User: What surface of the target, a DUF306 domain-containing protein, does this minibinder cover?

Target sequence: MSKIDRRSALTFGLAAASAAMIEPAAAQTTGYKDTTPWPGVVVREYDGETPSLIPGFKTVSMRDIIMQPGSKTMGPPMMNAMVCHITEGELRLEQDEKTFTGKKNFVWTCNKDTKEQAFNDGNVVAIMRITDLKA

Starting binder: SRRAQRKVVRALEAVVEKAGDEPSVQNAARFLLEFARALPGLNPDEIAMFKYDTKRMAKNLGDSAFYDEIMRALQ

The predicted pose of the binder on its target:
Amino acid sequence: MSKIDRRSALTFGLAAASAAMIEPAAAQTTGYKDTTPWPGVVVREYDGETPSLIPGFKTVSMRDIIMQPGSKTMGPPMMNAMVCHITEGELRLEQDEKTFTGKKNFVWTCNKDTKEQAFNDGNVVAIMRITDLKA
Amino acid sequence: SRRAQRKVVRALEAVVEKAGDEPSVQNAARFLLEFARALPGLNPDEIAMFKYDTKRMAKNLGDSAFYDEIMRALQ
Repeated sequence: MSKIDRRSALTFGLAAASAAMIEPAAAQTTGYKDTTPWPGVVVREYDGETPSLIPGFKTVSMRDIIMQPGSKTMGPPMMNAMVCHITEGELRLEQDEKTFTGKKNFVWTCNKDTKEQAFNDGNVVAIMRITDLKA
Repeated sequence: SRRAQRKVVRALEAVVEKAGDEPSVQNAARFLLEFARALPGLNPDEIAMFKYDTKRMAKNLGDSAFYDEIMRALQ
């Protein structure tokens, strides 16, 4: 959000600074859509799939996997590469034939054909941020 | 219904055939086919997962025609 014209924000809310006047309606400021593909798990898909400067990949996009205590994910083998990051809580990952756990700020990757299931065995919400890299 | 199940299965089988040079798409579609073949017995949570994963496949392929067909059949 632009930081232009703070005085107008005090008087009539976020005022019509030059940059702020260009921003469209509230739906564009939310910038994501939520779905619930598994009990207790919200997938937040951020709007925007952008071109990649990384060789081998054409686009990047991002989603958050928001997991309530006791919830788990499930899905097919993956169709694209991913960089995964725990931004809140802790998760147990079963990736192919390996099991590992991660705390906040743990980072790992997945690729095409990776099978992975995440489990929130804890008592607080856990969030896994996924950057999707598509060839 | 059995007609709906056949439509969903046929749509996913077509994805597998068209993805002959892309094993990851074939494998993902085969995973979804197991759910499609069990469709009359799926509970609401399994249907929600199936819909989500089918949509993700459509996004990966850049083609939503089979996803739209499946969603119409599941109504």

Expert: It covers loops rich in proline and methionine, along with neighbouring strands. The target's Pro37, Trp38 and stretch from Met74 to Met79 offer a largely nonpolar surface, bordered by charged Glu45, Arg63, Lys112, Asp113 and Asp132. The binder meets them mainly with its second and third helices. All structures and effects on binding here are computed, not measured.

User: Estimate whether Met49Phe improves, impairs or maintains binding.

Expert: It likely impairs binding severely. In helix 3, the binder's Met49 rests against target Trp38 and Met74 and shares a backbone hydrogen bond with Pro37. The candidate has no reliable predicted pose. A rigid ring may fit poorly among the present neighbours, where flexible methionine can adapt. The starting binder remains the working design, the best so far, on which each candidate is built.

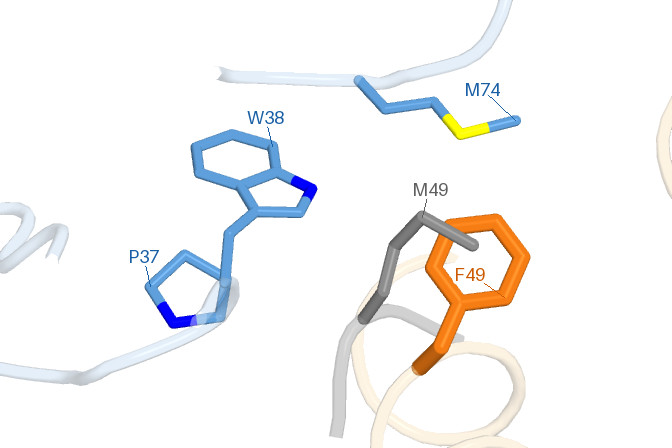
Met49Phe overlaid on the earlier pose, with the old side chain gray, the new one orange, and target Pro37, Trp38 and Met74 blue. The close-ups each come from a single predicted structure, whose polar contacts are dashed; the description keeps to bonds found in a majority of the models.

User: Does Phe31Leu with Arg56Lys improve binding, or is it a liability?

Expert: It's a large predicted liability. The binder's Phe31, in helix 2, lies on target Gly75, Pro76 and Pro77, while its Arg56, in helix 3, forms salt bridges with target Glu45 and Asp132. Leucine lacks the flat ring, and lysine has less hydrogen-bonding capacity than arginine. Either could matter, but no dependable complex emerges to show how.

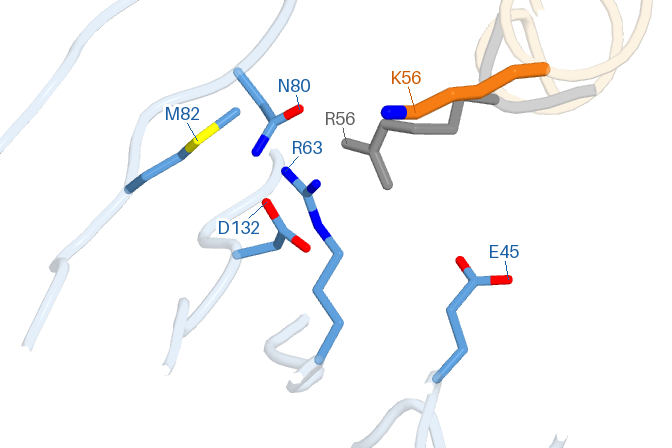
Arg56Lys superimposed on the earlier pose, near target Glu45, Arg63 and Asp132.

User: Relative to the working design, would Ser24Tyr with Met49Ile be expected to raise or lower binding?

Expert: Lower it sharply, most likely. The binder's small Ser24, in helix 2, sits against target Lys112, where tyrosine may be too bulky. Branched isoleucine may also fit target Trp38 and Met74 less well than Met49 does. The candidate cannot be placed confidently, and neither substitution can be singled out.

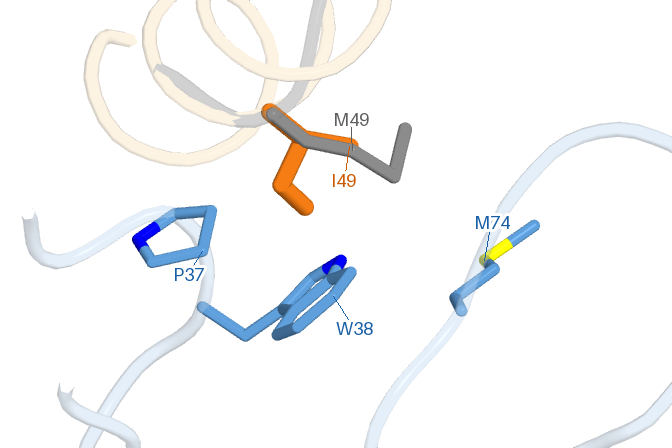
Met49Ile overlaid on the earlier pose, beside target Pro37, Trp38 and Met74.

User: Claim: the Tyr52Met candidate and the working design bind about equally. True or false?

Expert: False; the candidate is predicted to bind far worse. From helix 3, the binder's Tyr52 touches target Pro37, Trp38 and Val43 and hydrogen bonds to Arg63. Methionine offers neither ring nor hydroxyl, which may be why no convincing pose appears.

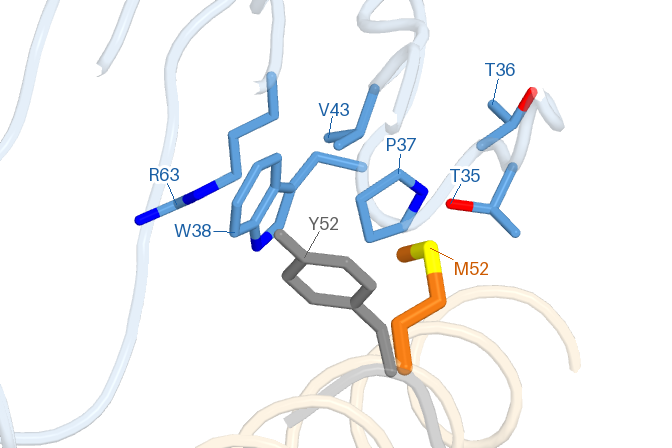
Tyr52Met set on the earlier pose, among target Pro37, Trp38, Val43 and Arg63.

User: Estimate whether Phe31Asp improves, impairs or maintains binding.

Expert: It likely impairs binding greatly. The ring covering target Gly75 through Pro77 gives way to a short, charged side chain. The pose is uncertain, but aspartate may hold its charge too near that nonpolar loop while offering little packing.

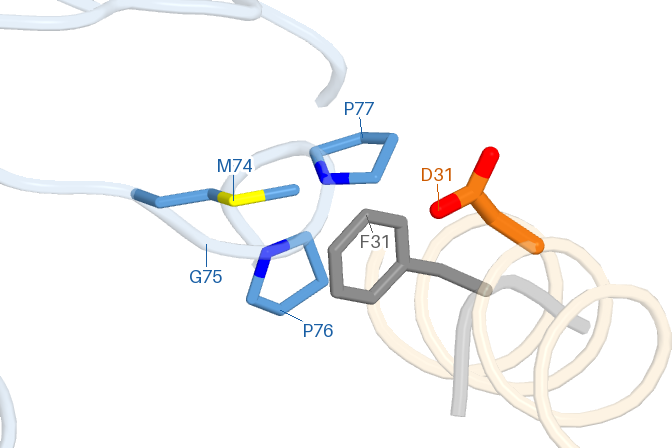
Phe31Asp overlaid on the earlier pose, by target Gly75, Pro76 and Pro77.

User: Does Ser24Thr improve binding, or is it a liability?

Expert: It's a major liability in the prediction. Threonine adds only a methyl group beside target Lys112, yet no trustworthy pose remains. Tight space or threonine's lower preference for helices could be responsible; the contacts don't settle it.

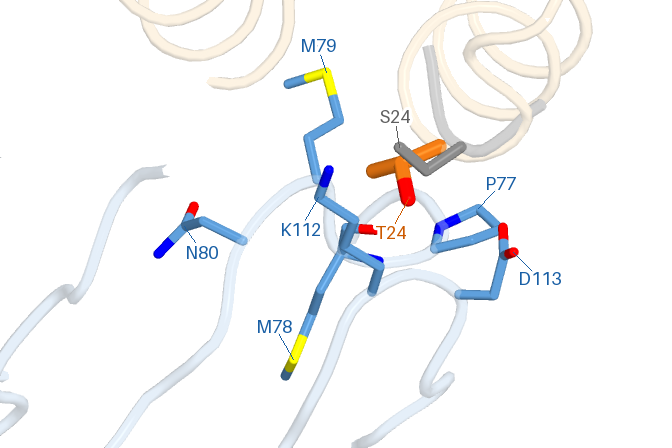
Ser24Thr superimposed on the earlier pose, near target Met79, Lys112 and Asp113.

User: Would Asp53Met with Arg56Tyr be expected to raise or lower binding?

Expert: Lower it, most likely. In helix 3, the binder's Met53 touches target Pro76, as aspartate does. Its Tyr56 hydrogen bonds to target Arg63, Asn80 and Asp132 and leans on Met79, but arginine's salt bridges are gone. Target Met74 also meets binder Phe35 in place of Met49. The lost charge pairing plausibly outweighs the gains, though the substitutions aren't separated.

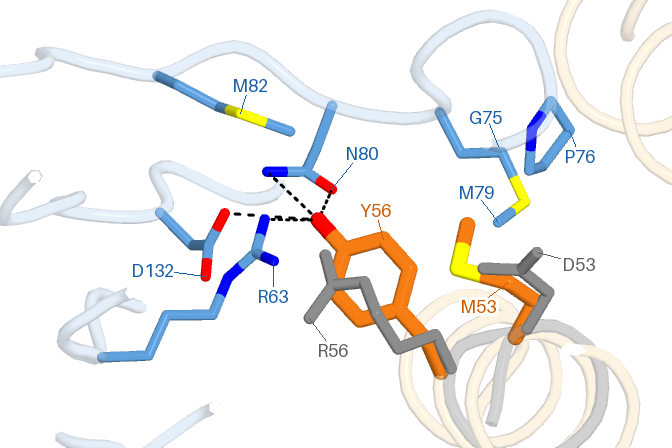
Asp53Met and Arg56Tyr with target Arg63, Pro76, Asn80 and Asp132.

User: Claim: Phe31Leu alone leaves binding about the same. True or false?

Expert: False; predicted binding is far worse, with no reliable pose. Leucine is nonpolar but may not match the ring's fit on target Pro76 and Pro77. This substitution could account for the earlier paired result, so the effect of Arg56Lys stays unknown.

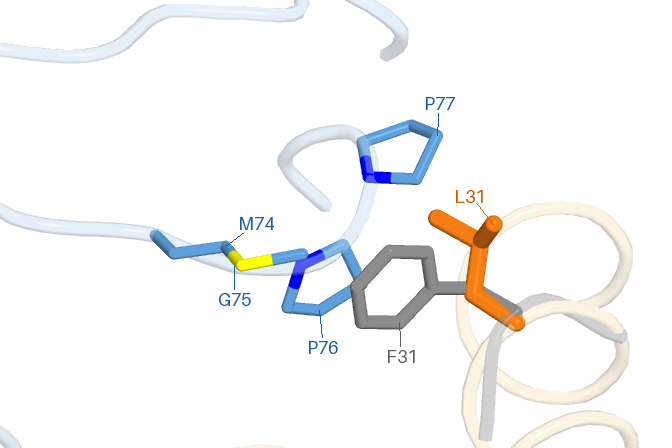
Phe31Leu set on the earlier pose, against target Gly75, Pro76 and Pro77.

User: Estimate whether Glu22Asn improves, impairs or maintains binding.

Expert: It likely impairs binding badly. The binder's loop residue Glu22 forms a salt bridge with target Lys112, whereas neutral asparagine finds no lasting partner. A new hydrogen bond from binder Ser24 to target Asp113 apparently cannot compensate here.

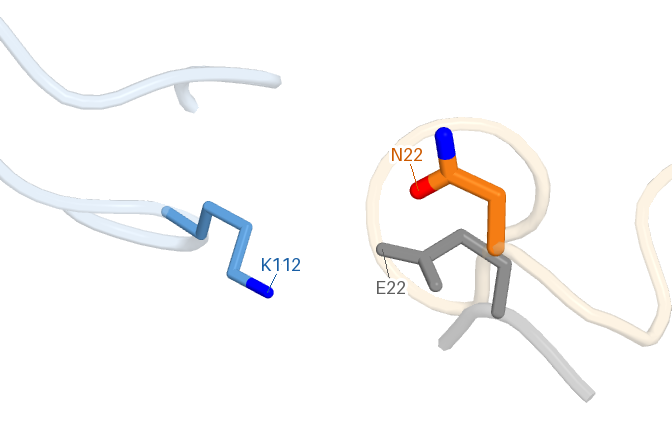
Glu22Asn and target Lys112.

User: Does Ala48Glu with Asn60Gly improve binding, or is it a liability?

Expert: It's expected to be a severe liability. Both sit in helix 3, where Ala48 grazes target Thr36 and Pro37, and Asn60 rests on target Met79. Glycine removes that side chain and may loosen the helix, while glutamate adds bulk and charge. Without a dependable pose, the cause stays open.

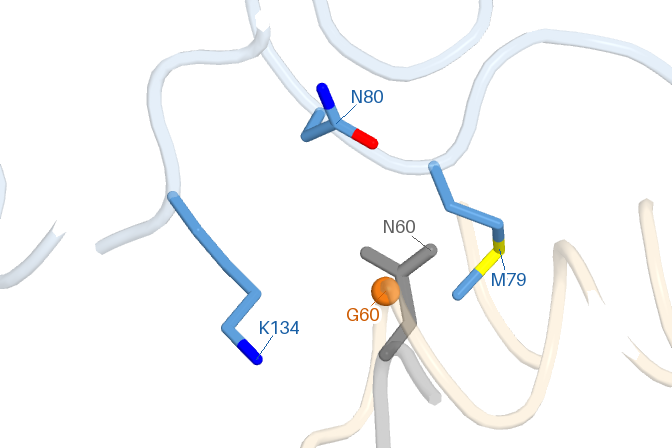
Asn60Gly with target Met79, Asn80 and Lys134.

User: Relative to the working design, would Asp53Phe be expected to raise or lower binding?

Expert: Raise it, most likely. The binder's Asp53 touches only target Pro76, but phenylalanine spans Trp38, Met74, Gly75 and Pro76. Replacing a charge with a broad ring seems to suit this nonpolar patch, even though binder Tyr52 loses contact with Trp38. This candidate becomes the working design.

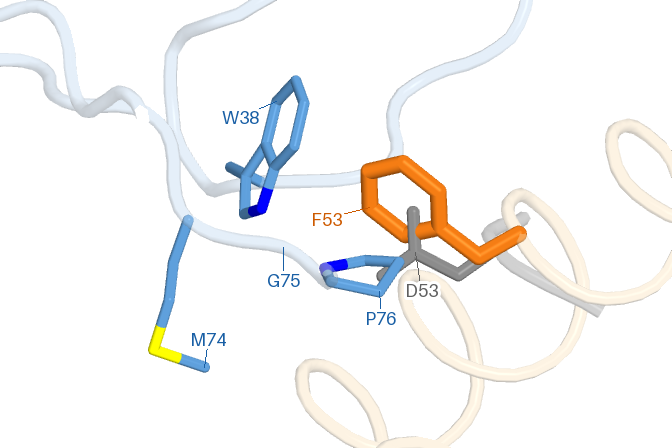
Asp53Phe among target Trp38, Met74, Gly75 and Pro76.

User: Claim: adding Met49Arg leaves binding about equal. True or false?

Expert: False; modelled binding is worse. The binder's Arg49 keeps contact with target Trp38 and hydrogen bonds to Pro37's backbone, but leaves Met74. Elsewhere, binder Ser24 replaces Asn27 in bonding to target Asp113, and binder Lys55 pairs with target Glu45. A charge beside the nonpolar patch may cost more than these contacts return.

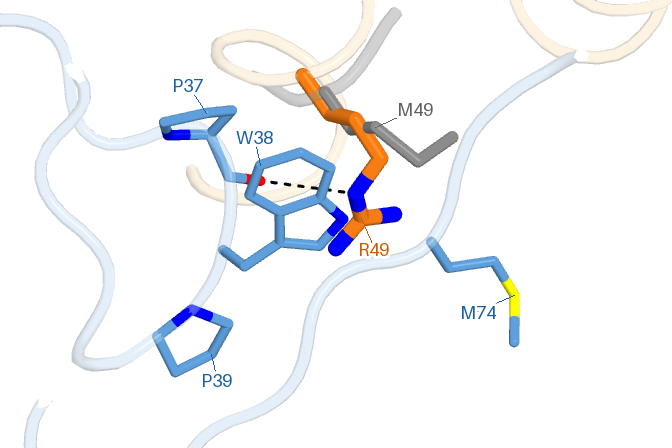
Met49Arg beside target Pro37, Trp38 and Met74.

User: Estimate whether Met49Tyr improves, impairs or maintains binding.

Expert: It likely impairs binding heavily. Methionine's place against target Trp38 and Met74 may leave tyrosine's hydroxyl without room or a partner. That is tentative, since the candidate has no credible pose.

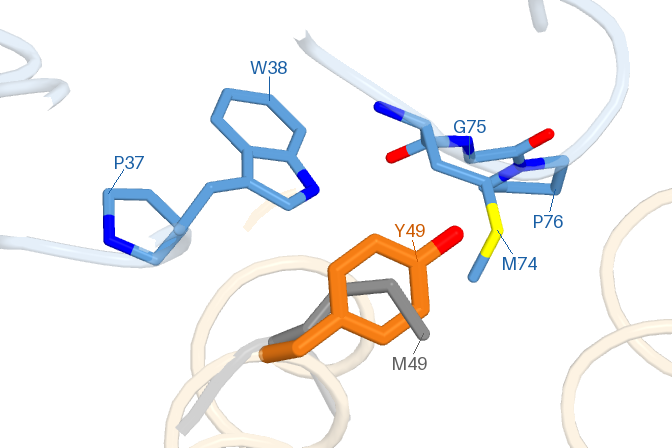
Met49Tyr overlaid on the earlier pose, near target Trp38, Met74 and Gly75.

User: Does Tyr52Leu with Arg56Pro improve binding, or is it a liability?

Expert: It's a large computed liability. The binder's Leu52 touches target Thr35, Pro37 and Val43 but cannot hydrogen bond to Arg63. Its Pro56 merely brushes target Met79, forfeits the salt bridges and may distort helix 3. The whole binder shifts, losing the bridge to target Lys112 too, so blame is hard to divide.

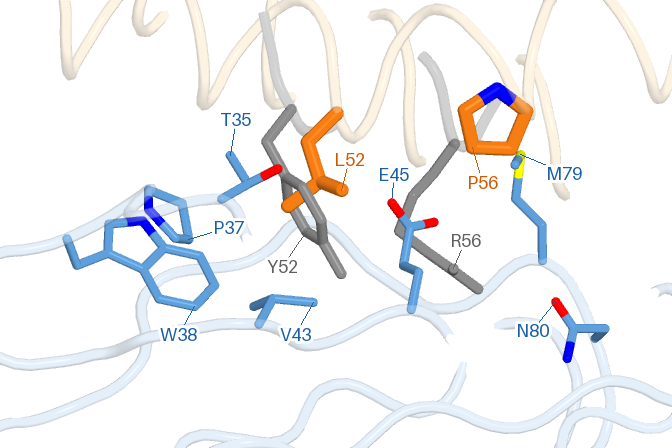
Tyr52Leu and Arg56Pro with target Pro37, Val43, Glu45 and Met79.

User: Would Asn27Ile with Ala48Lys be expected to raise or lower binding?

Expert: Lower it greatly, most likely. In helix 2, Asn27's hydrogen bond to target Asp113 gives way to isoleucine packing against Pro77. The binder's Lys48, like alanine, hardly reaches the target. Binder Arg56 loses its bridge to target Glu45, although hydrogen bonds to target Asn80 and Lys134 appear. The lost polar pairings may explain the drop, but neither substitution is isolated.

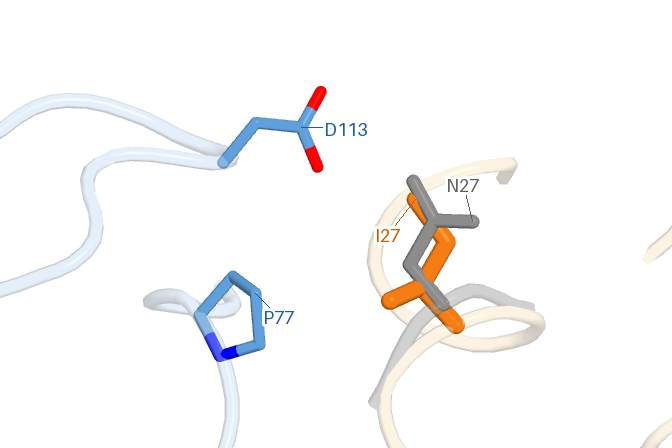
Asn27Ile with target Pro77 and Asp113.

User: Claim: the Val25Lys candidate and the working design bind about equally. True or false?

Expert: False; it is expected to bind far worse. The binder's Val25, in helix 2, only skims target Met79 in the working design, and lysine makes no stable contact. Yet binder Glu22, Asn27 and Asn60 all lose polar links to the target, suggesting that valine helps seat the binder.

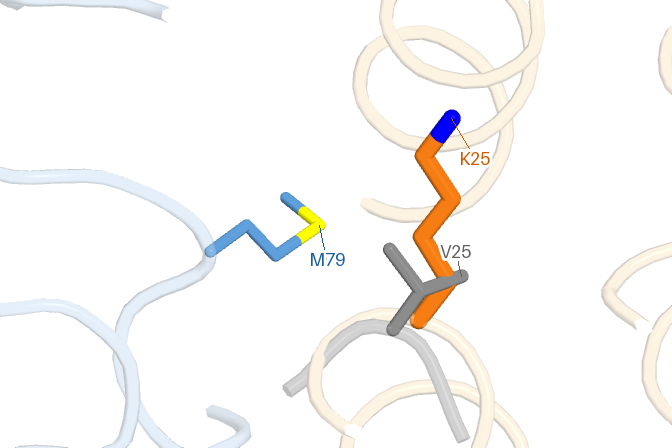
Val25Lys and target Met79.

User: Estimate whether Met49Phe, now alongside Phe53, improves, impairs or maintains binding.

Expert: It likely improves binding. The ring keeps methionine's contacts with target Trp38 and Met74 and adds Gly75. Helix 2 gains contacts with target Pro77, Met79 and Asp113, while binder Glu22 and Lys59 lose their salt bridges and binder Asp45 leaves target Pro39. Since the same substitution fares badly in the starting binder, Phe53 apparently creates a setting that suits another ring. The working design now carries both.

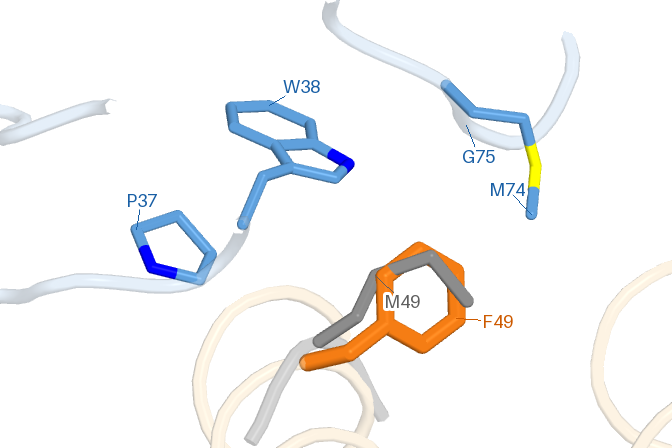
Met49Phe among target Pro37, Trp38, Met74 and Gly75.

User: Does Phe31Glu with Thr54Leu improve binding, or is it a liability?

Expert: It improves predicted binding, and both substitutions are kept. The binder's Glu31 gives up target Pro76, stays against Pro77 and forms a salt bridge with Lys115, while binder Asn27 loses its bond to target Asp113. Glutamate may reach a partner that shorter aspartate cannot, though the surrounding binder also differs. Position 54, in helix 3, has no persistent target contact before or after, but leucine could stabilize the helix, so neither substitution earns sole credit.

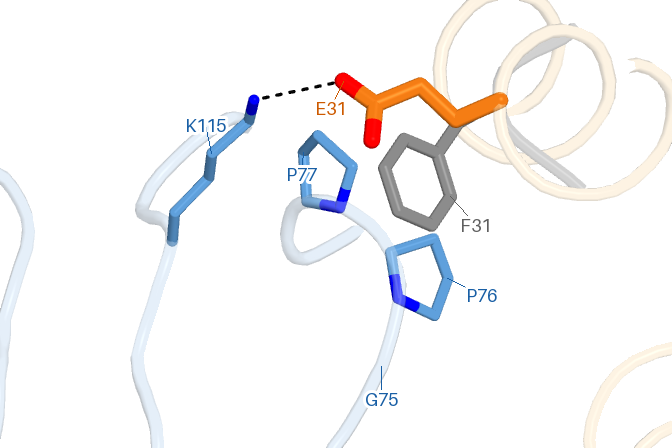
Phe31Glu with target Pro76, Pro77 and Lys115.

User: Which design is best overall?

Expert: The one carrying Phe31Glu, Met49Phe, Asp53Phe and Thr54Leu. It is predicted to bind far better than the starting binder, with a confidently modelled interface.

Final binder: SRRAQRKVVRALEAVVEKAGDEPSVQNAARELLEFARALPGLNPDEIAFFKYFLKRMAKNLGDSAFYDEIMRALQ

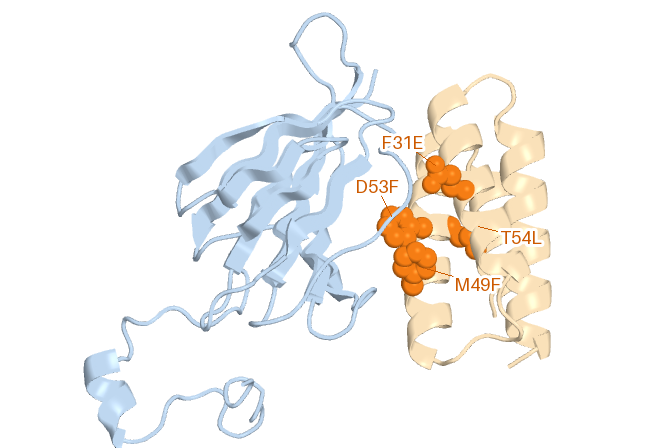
The final complex, with the target pale blue, the binder pale orange and the substituted side chains as orange spheres.

User: What does this target want from a binder?

Expert: The predictions favor a nonpolar centre with matched polar edges. Phenylalanine at binder position 53 covers target Trp38, Gly75 and Pro76, and once it is present, phenylalanine also suits position 49. Keep binder Tyr52, which combines packing with a hydrogen bond to target Arg63, and binder Arg56, which bridges target Glu45 and Asp132.

In helix 2, they favor small Ser24 beside target Lys112 and Asp113, and nonpolar Val25 against target Met79. Binder Glu31, seen only together with Leu54, supplies a partner for target Lys115.

They disfavor arginine or tyrosine at 49, methionine at 52, threonine at 24 and lysine at 25, as well as asparagine at 22 and leucine or aspartate at 31 in the starting binder. Proline and glycine in helix 3 look risky, though each appears only in a pair. These preferences can depend on neighbours, so a rejected substitution may deserve another look after a nearby position changes.